# Mutations in a minibinder against ejaculatory bulb-specific protein 3-like

A binder that covers a patch of mixed hydrophobic and charged side chains has to shield the former from water without stranding the latter. This was the problem posed by a largely helical site on ejaculatory bulb-specific protein 3-like, from Apocrita, where aliphatic and aromatic groups lay close to arginine and aspartate. All structures and binding effects described here are model predictions, not experimental findings.

Target sequence: MKIVLSLTILCIGLRAISSAEFYSTVFDTIDVDTILSNKRLTDQYIACLLDQGVCTADGRGLRRLLPEAIATLCEKCTTIQKRNARKVLRYIKERRPEVWDLFVQKYDPTGQYMQNFEYFISGVDDSSSYY

The starting design was an 83-residue minibinder: NEELFQELTEDAKKDVRILLKMRPDLSEEEKEGNPRAIMHLYMNEFFEAQGIDPDDEDLPEEIREEVRSKKKEMLKELLKELQ

In silico complex, binder last:
């Protein structure tokens, strides 16, 4: 009985590991470099994500998935989506600290994900940091 | 200030083109969201440059009519980018 139960738990764990669901690759096509180089587009997306402005079609999609992405440390993000997210978060934290405070207030008001944000932004789990 | 309005309208058209190029897969209905979002962004800039909050519900009626008229005018120009 214990052996069967142990095998069942192992099988459940293996299936969970192999069951990778990713956010739509449509979000891979967002050209973050173009957006961040254009102050007006950057401000438009920021206002959308903070519920302070009208959203583009892409902006609504991004706003809808952010709570889950933050809570799971972008677990369902593709490699491209993670890279883009790090670039945006570094930009906001370094160049727009008042926006960073509003973002944290909206999406992590208890601060329970703050250590995860610092780890994610660092890129330590990214293959580019291998060496 | 008609010169500023025209400058902002041309910049807004460029931003709409950028958004459309990023997502050529959008439906016709979804594409309309881009001109509307960009119009609101640029109308805020246009009126704030004049010391006016276009979303202020206590604006004099004459000013509210101007805001509506300018919003419609810019949106009409931006929707042409969907053609």
């Amino acid at each position: 009985m214990k052996i069967v139960l142990s095998l069942t738990i192992l099988c459940i764990g293996l299936r969970a590991i192999s069951s990778a669901e990713f956010y739509s690759t449509v979000f891979d096509t967002i050209d973050v470099d173009t957006i961040l180089s254009n102050k007006r587009l950057t401000d438009q997306y920021i206002a959308c994500l903070l519920d302070q402005g009208v959203c583009t079609a892409d902006g609504r999609g991004l706003r809808r998935l952010l709570p889950e992405a933050i809570a799971t440390l972008c677990e369902k993000c593709t490699t491209i989506q993670k890279r883009n997210a790090r670039k945006v978060l570094r930009y906001i934290k370094e160049r727009r600290p008042e926006v960073w405070d509003l973002f944290v207030q909206k999406y992590d008001p208890t601060g329970q994900y703050m250590q995860n944000f610092e780890y994610f932004i660092s890129g330590v789990d990214d293959s580019s940091s291998y060496y | 200030n008609e010169e500023l309005f025209q400058e902002l309208t041309e910049d807004a058209k460029k931003d709409v083109r950028i958004l459309l190029k990023m997502r050529p897969d959008l439906s016709e209905e979804e594409k309309e969201g881009n001109p509307r979002a960009i119009m609101h962004l640029y109308m805020n800039e246009f009126f704030e440059a004049q010391g006016i909050d276009p979303d202020d519900e206590d604006l004099p009626e004459e000013i509210r009519e101007e805001v509506r008229s300018k919003k419609k005018e810019m949106l009409k120009e931006l929707l042409k980018e969907l053609q």

It met the target through its first two helices and the loop between them. Each mutant was made from the best design so far, called the reference, and compared with it. Headings refer to binder positions.

## Threonine in place of Glu45

Threonine in place of Glu45, in the second helix, was disfavored by the calculation. The glutamate had formed a salt bridge with target Arg40, whereas the mutant could not be placed reliably on the target. Threonine is short and neutral, so it probably could neither reach the arginine nor balance its charge.

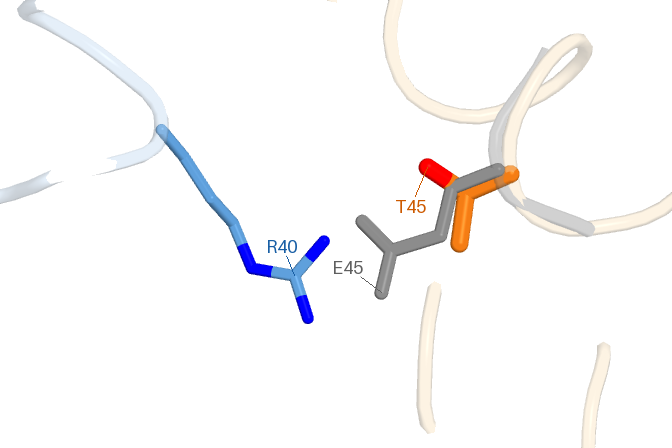
Threonine in place of Glu45 near target Arg40, with the old side chain gray, the new one orange and target residues blue. The close-ups each come from a single predicted structure, whose polar contacts are dashed; the text follows the consensus of the predictions, so the two can differ.

## Tryptophan in place of Tyr42

The calculation disfavored tryptophan in place of Tyr42, also in the second helix. Tyrosine had both rested against target Arg40 and hydrogen-bonded to it, and the mutant's position was uncertain. Tryptophan remains aromatic, but its larger ring system and lack of a hydroxyl may have spoiled that fit.

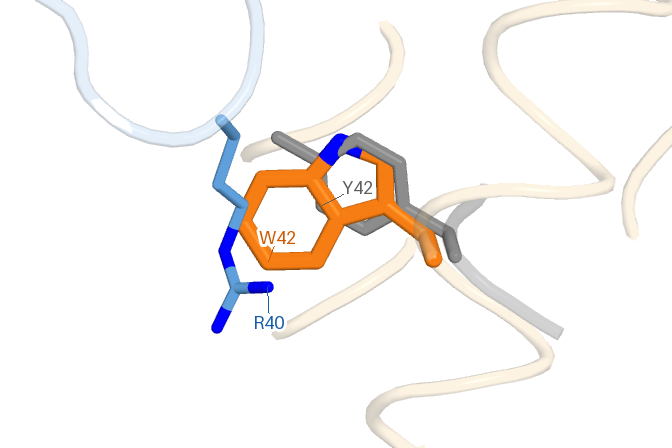
Tryptophan in place of Tyr42, beside target Arg40.

## Arginine in place of Leu19

Arginine in place of Leu19, in the first helix, was strongly disfavored. Leucine had nestled against target Leu41 and Tyr45, and no dependable arrangement emerged with arginine. A long, charged side chain was presumably a poor match for these hydrophobic neighbors.

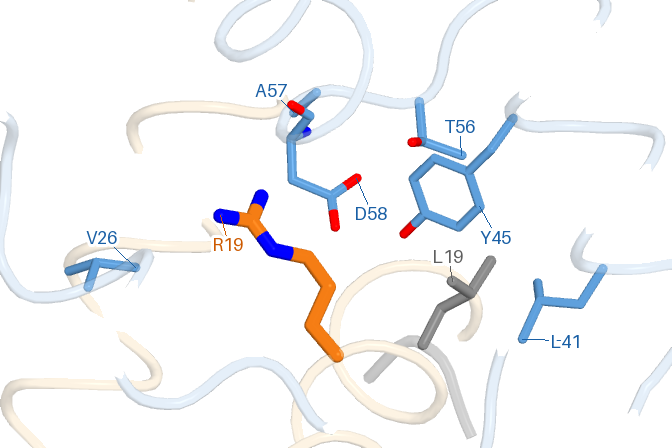
Arginine in place of Leu19, with target Val26, Leu41, Tyr45, Thr56, Ala57 and Asp58.

## Serine in place of Arg23

With serine in place of Arg23, in the loop after the first helix, the mutant was heavily disfavored. Arginine had lain against target Val26 and Asp58 and formed a salt bridge with the latter. Serine offers neither the reach nor the charge, which may explain why the complex became poorly defined.

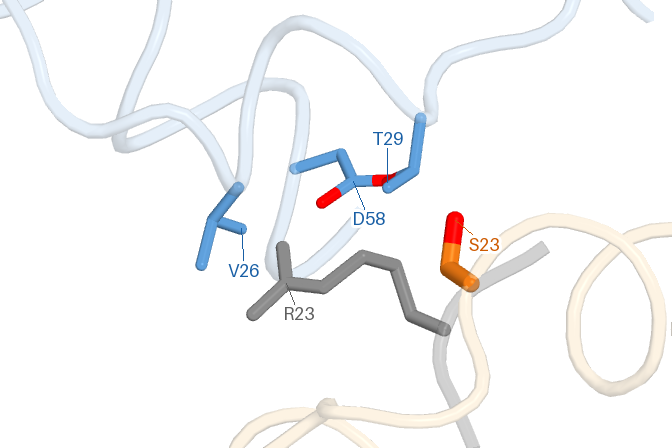
Serine in place of Arg23, overlaid on the reference pose, with target Val26, Thr29 and Asp58.

## Isoleucine in place of Leu19

The calculation strongly disfavored isoleucine in place of Leu19. The leucine's fit against target Leu41 and Tyr45 gave way to an uncertain placement of the binder. Isoleucine is just as hydrophobic but branches closer to the backbone, suggesting that shape mattered here as well as nonpolar character.

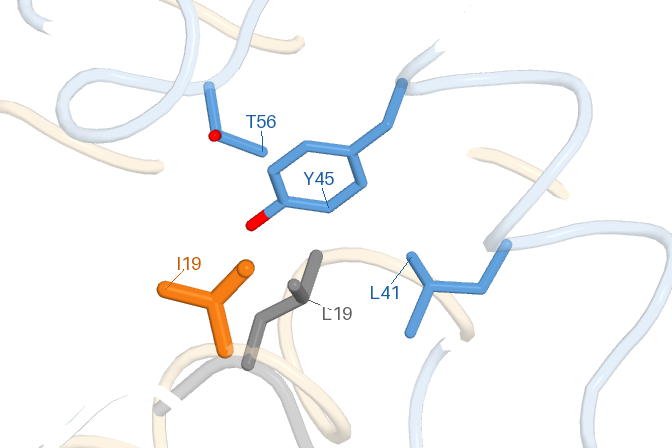
Isoleucine in place of Leu19, with target Leu41, Tyr45 and Thr56.

## Tyrosine in place of Asp11

Tyrosine in place of Asp11, in the first helix, was disfavored by a wide margin. The aspartate had paired with target Arg40, and the mutant had no convincing position on the target. An aromatic ring can stack on arginine, but here it apparently could not substitute for a compact negative charge.

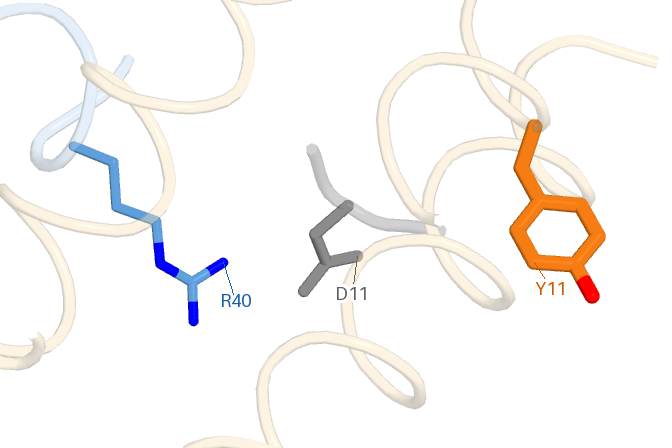
Tyrosine in place of Asp11, overlaid on the reference pose, near target Arg40.

## Lysine in place of Glu30

Lysine in place of Glu30, early in the second helix, was strongly disfavored by the calculation. The glutamate had only grazed target Ala57, yet the charge reversal left the complex ill defined. So slight a contact did not explain the result.

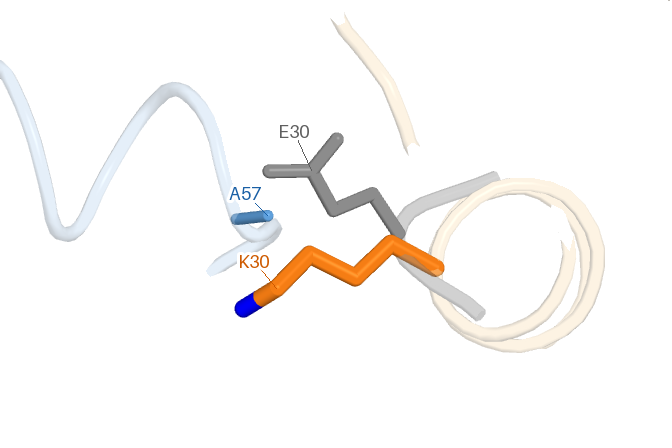
Lysine in place of Glu30, near target Ala57.

## Leucine in place of Glu30

For leucine in place of Glu30, the calculation was heavily unfavorable. Leucine might have built on the faint contact with target Ala57, but no reliable placement was found. Both replacements removed a negative charge, which may have mattered to the binder's own structure, although the contacts did not establish this.

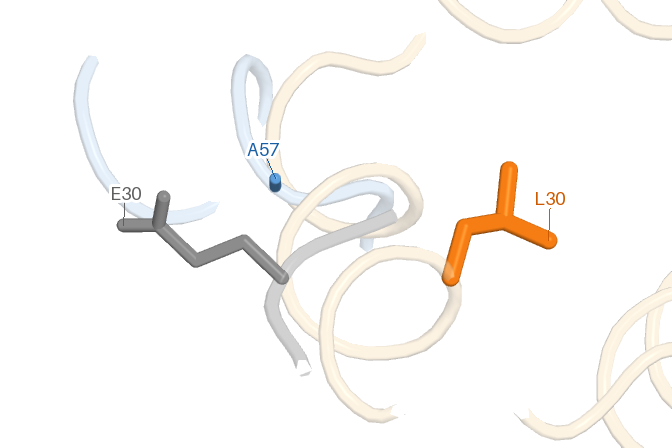
Leucine in place of Glu30, overlaid on the reference pose, near target Ala57.

## Isoleucine in place of Asn34

Isoleucine in place of Asn34, in the second helix, was strongly disfavored. Asparagine had just brushed target Thr56 and Ala57, and the mutant did not settle convincingly on the site. A branched hydrocarbon side chain may have been ill suited to a target loop edge with polar backbone groups to satisfy.

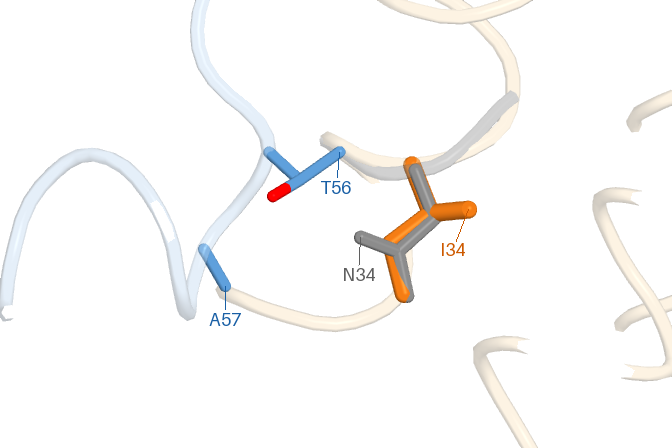
Isoleucine in place of Asn34, overlaid on the reference pose, with target Thr56 and Ala57.

## Aspartate in place of Asn34

Aspartate in place of Asn34 was favored by the calculation. Where asparagine had made only glancing contact, aspartate sat against target Thr56 and hydrogen-bonded to the backbone of target Ala57. A carboxylate is a good acceptor for a backbone NH, so this position seemed to reward a small hydrogen-bond acceptor, consistent with the isoleucine result. This mutant became the reference.

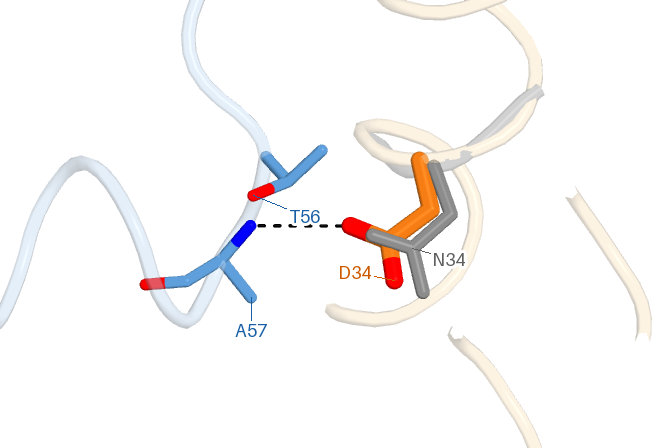
Aspartate in place of Asn34, with target Thr56 and Ala57.

## Phenylalanine in place of Leu41

The calculation favored phenylalanine in place of the binder's Leu41, in the second helix. Leucine had contacted target Arg40 and Gln44, and phenylalanine kept these partners while extending to target Asp43. Binder Ile38 also came to rest against target Gln44. The broad ring probably covered this helical surface more fully, since even polar side chains offer methylene groups for packing. The mutation was carried forward alongside Asp34.

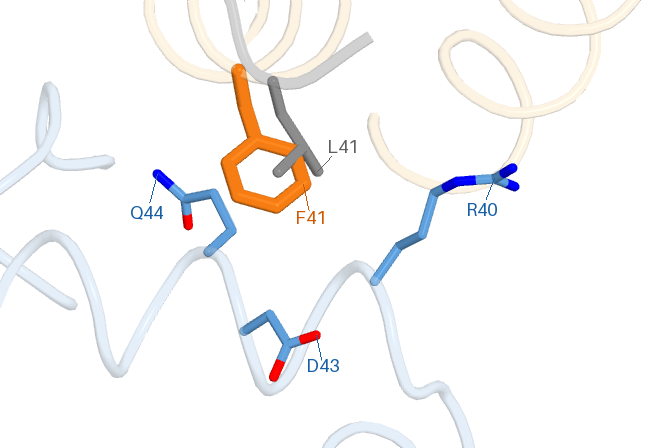
Phenylalanine in place of binder Leu41, with target Arg40, Asp43 and Gln44.

## Glutamine in place of Leu19

Glutamine in place of Leu19 was heavily disfavored. In this reference the leucine touched target Thr56 as well as target Leu41 and Tyr45, while the mutant's placement was unreliable. Glutamine is uncharged, but its amide is costly to bury. Together with arginine and isoleucine, it pointed to a need for both leucine's hydrophobicity and its shape.

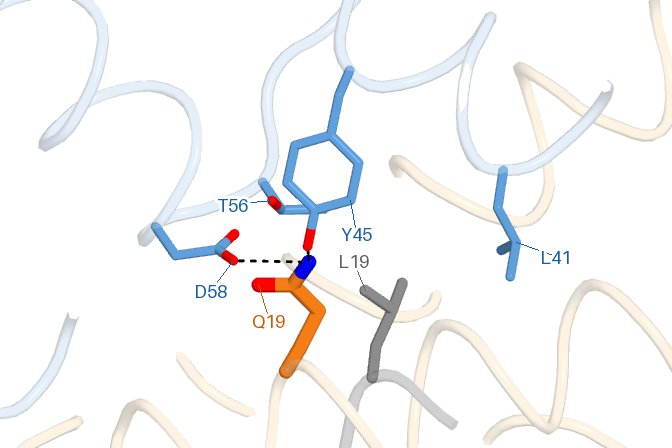
Glutamine in place of Leu19, with target Leu41, Tyr45, Thr56 and Asp58.

## Lysine in place of Asn44

With lysine in place of Asn44, in the second helix, the mutant was favored by the calculation. Neither side chain made a lasting contact with the target, so the interface offered no direct explanation. Lysine suits helices better than asparagine and may have steadied the one bearing binder Phe41 and Glu45. It joined Asp34 and Phe41 in the reference.

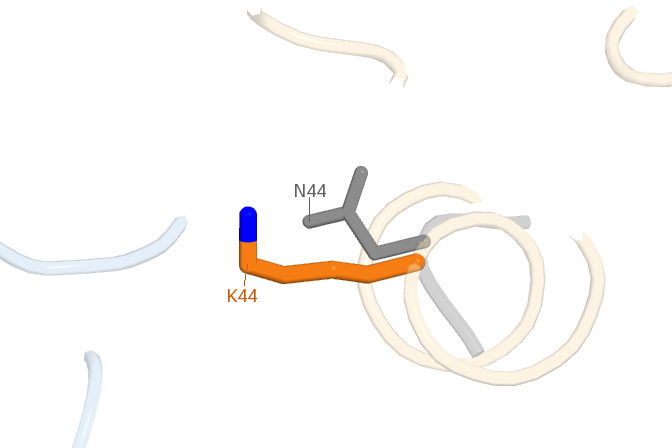
Lysine in place of Asn44, with no target residue close enough to be drawn.

## Lysine in place of Arg64

Lysine in place of Arg64, in the third helix, was neither favored nor disfavored. Neither residue engaged the target consistently, and the exchange preserved the positive charge. The reference kept arginine.

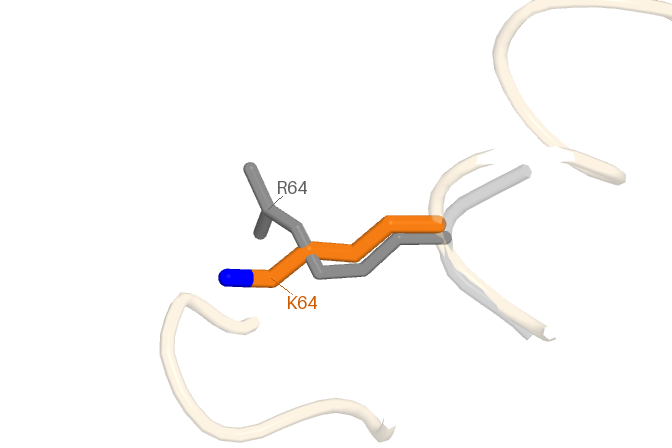
Lysine in place of Arg64, with no target residue within drawing range.

## Isoleucine in place of Asp15

The calculation strongly disfavored isoleucine in place of Asp15, in the first helix. Aspartate had hydrogen-bonded to target Asn38 while leaning on target Leu41, and the mutant's position was left in doubt. Isoleucine could in principle pack against a leucine, but its side chain cannot form the hydrogen bond, which was plausibly the greater loss.

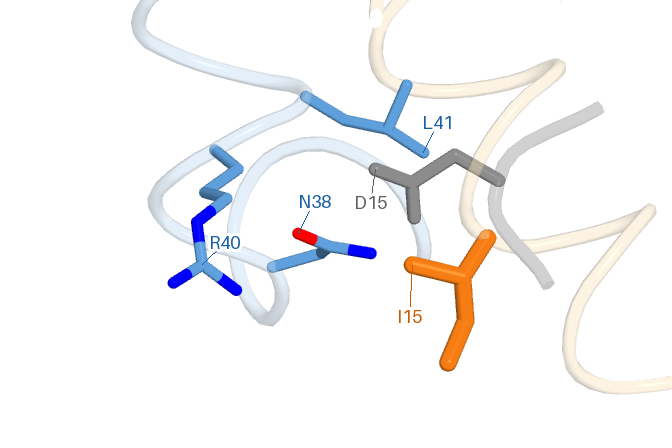
Isoleucine in place of Asp15, overlaid on the reference pose, with target Asn38, Arg40 and Leu41.

## Alanine in place of Glu65

Alanine in place of Glu65, in the third helix, left the calculation essentially indifferent. The position had no persistent target contact before or after, and both residues sit comfortably in helices. Glutamate was retained.

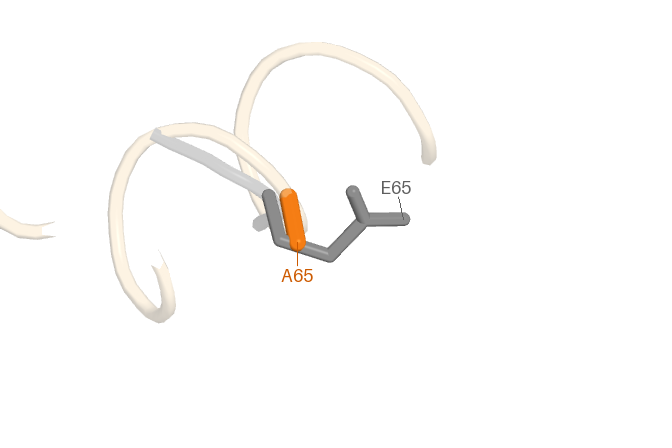
Alanine in place of Glu65, with no target residue near enough to show.

## Proline in place of Ser27

The calculation showed no real preference for or against proline in place of Ser27, in the loop before the second helix. Neither residue held a contact with the target, and the loop apparently tolerated proline's restricted backbone. Serine stayed in the reference.

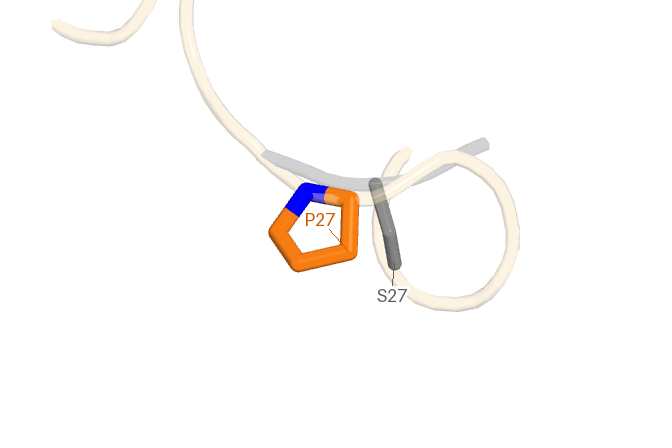
Proline in place of Ser27, with no target residue close enough to appear.

## The final design

The best design carried aspartate in place of Asn34, phenylalanine in place of Leu41 and lysine in place of Asn44. It was strongly favored over the starting design by the calculation, and its interface was predicted with confidence.

Final sequence: NEELFQELTEDAKKDVRILLKMRPDLSEEEKEGDPRAIMHFYMKEFFEAQGIDPDDEDLPEEIREEVRSKKKEMLKELLKELQ

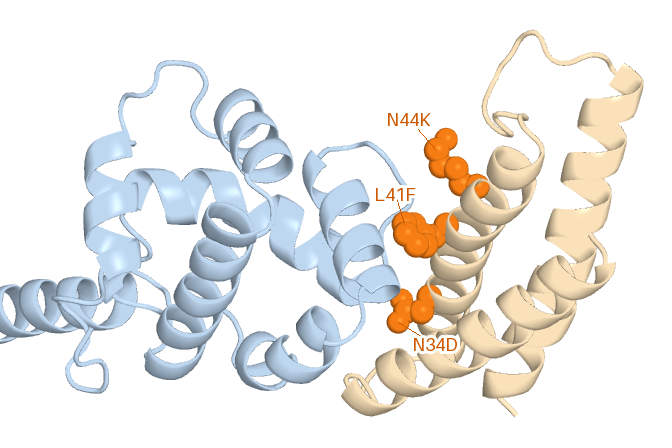
The whole final complex, with the target pale blue, the binder pale orange and the side chains that differ from the start as orange spheres.

## What this target wants from a binder

The predictions favored surrounding target Arg40 with acidic side chains at binder positions 11 and 45 and with aromatic ones, phenylalanine at 41 and tyrosine at 42. They also favored polar groups matched to particular partners: binder Asp15 to target Asn38, binder Arg23 to target Asp58, and binder Asp34 to the backbone of target Ala57.

The hydrophobic patch at target Leu41 and Tyr45 was best served by leucine at binder position 19. Binder Ile18, Met22, Leu26, Ala37, Ile38 and His40 supplied further modelled packing, though none was varied. Lysine at binder position 44 and glutamate at 30 were preferred for reasons the contacts did not reveal.

The calculations argued against removing the paired charges, putting a branched hydrophobe at binder position 15 or 34, enlarging the ring at 42, or changing the shape or polarity of Leu19. The mutations tried at binder positions 27, 64 and 65, which lacked stable target contacts, made little difference to predicted binding.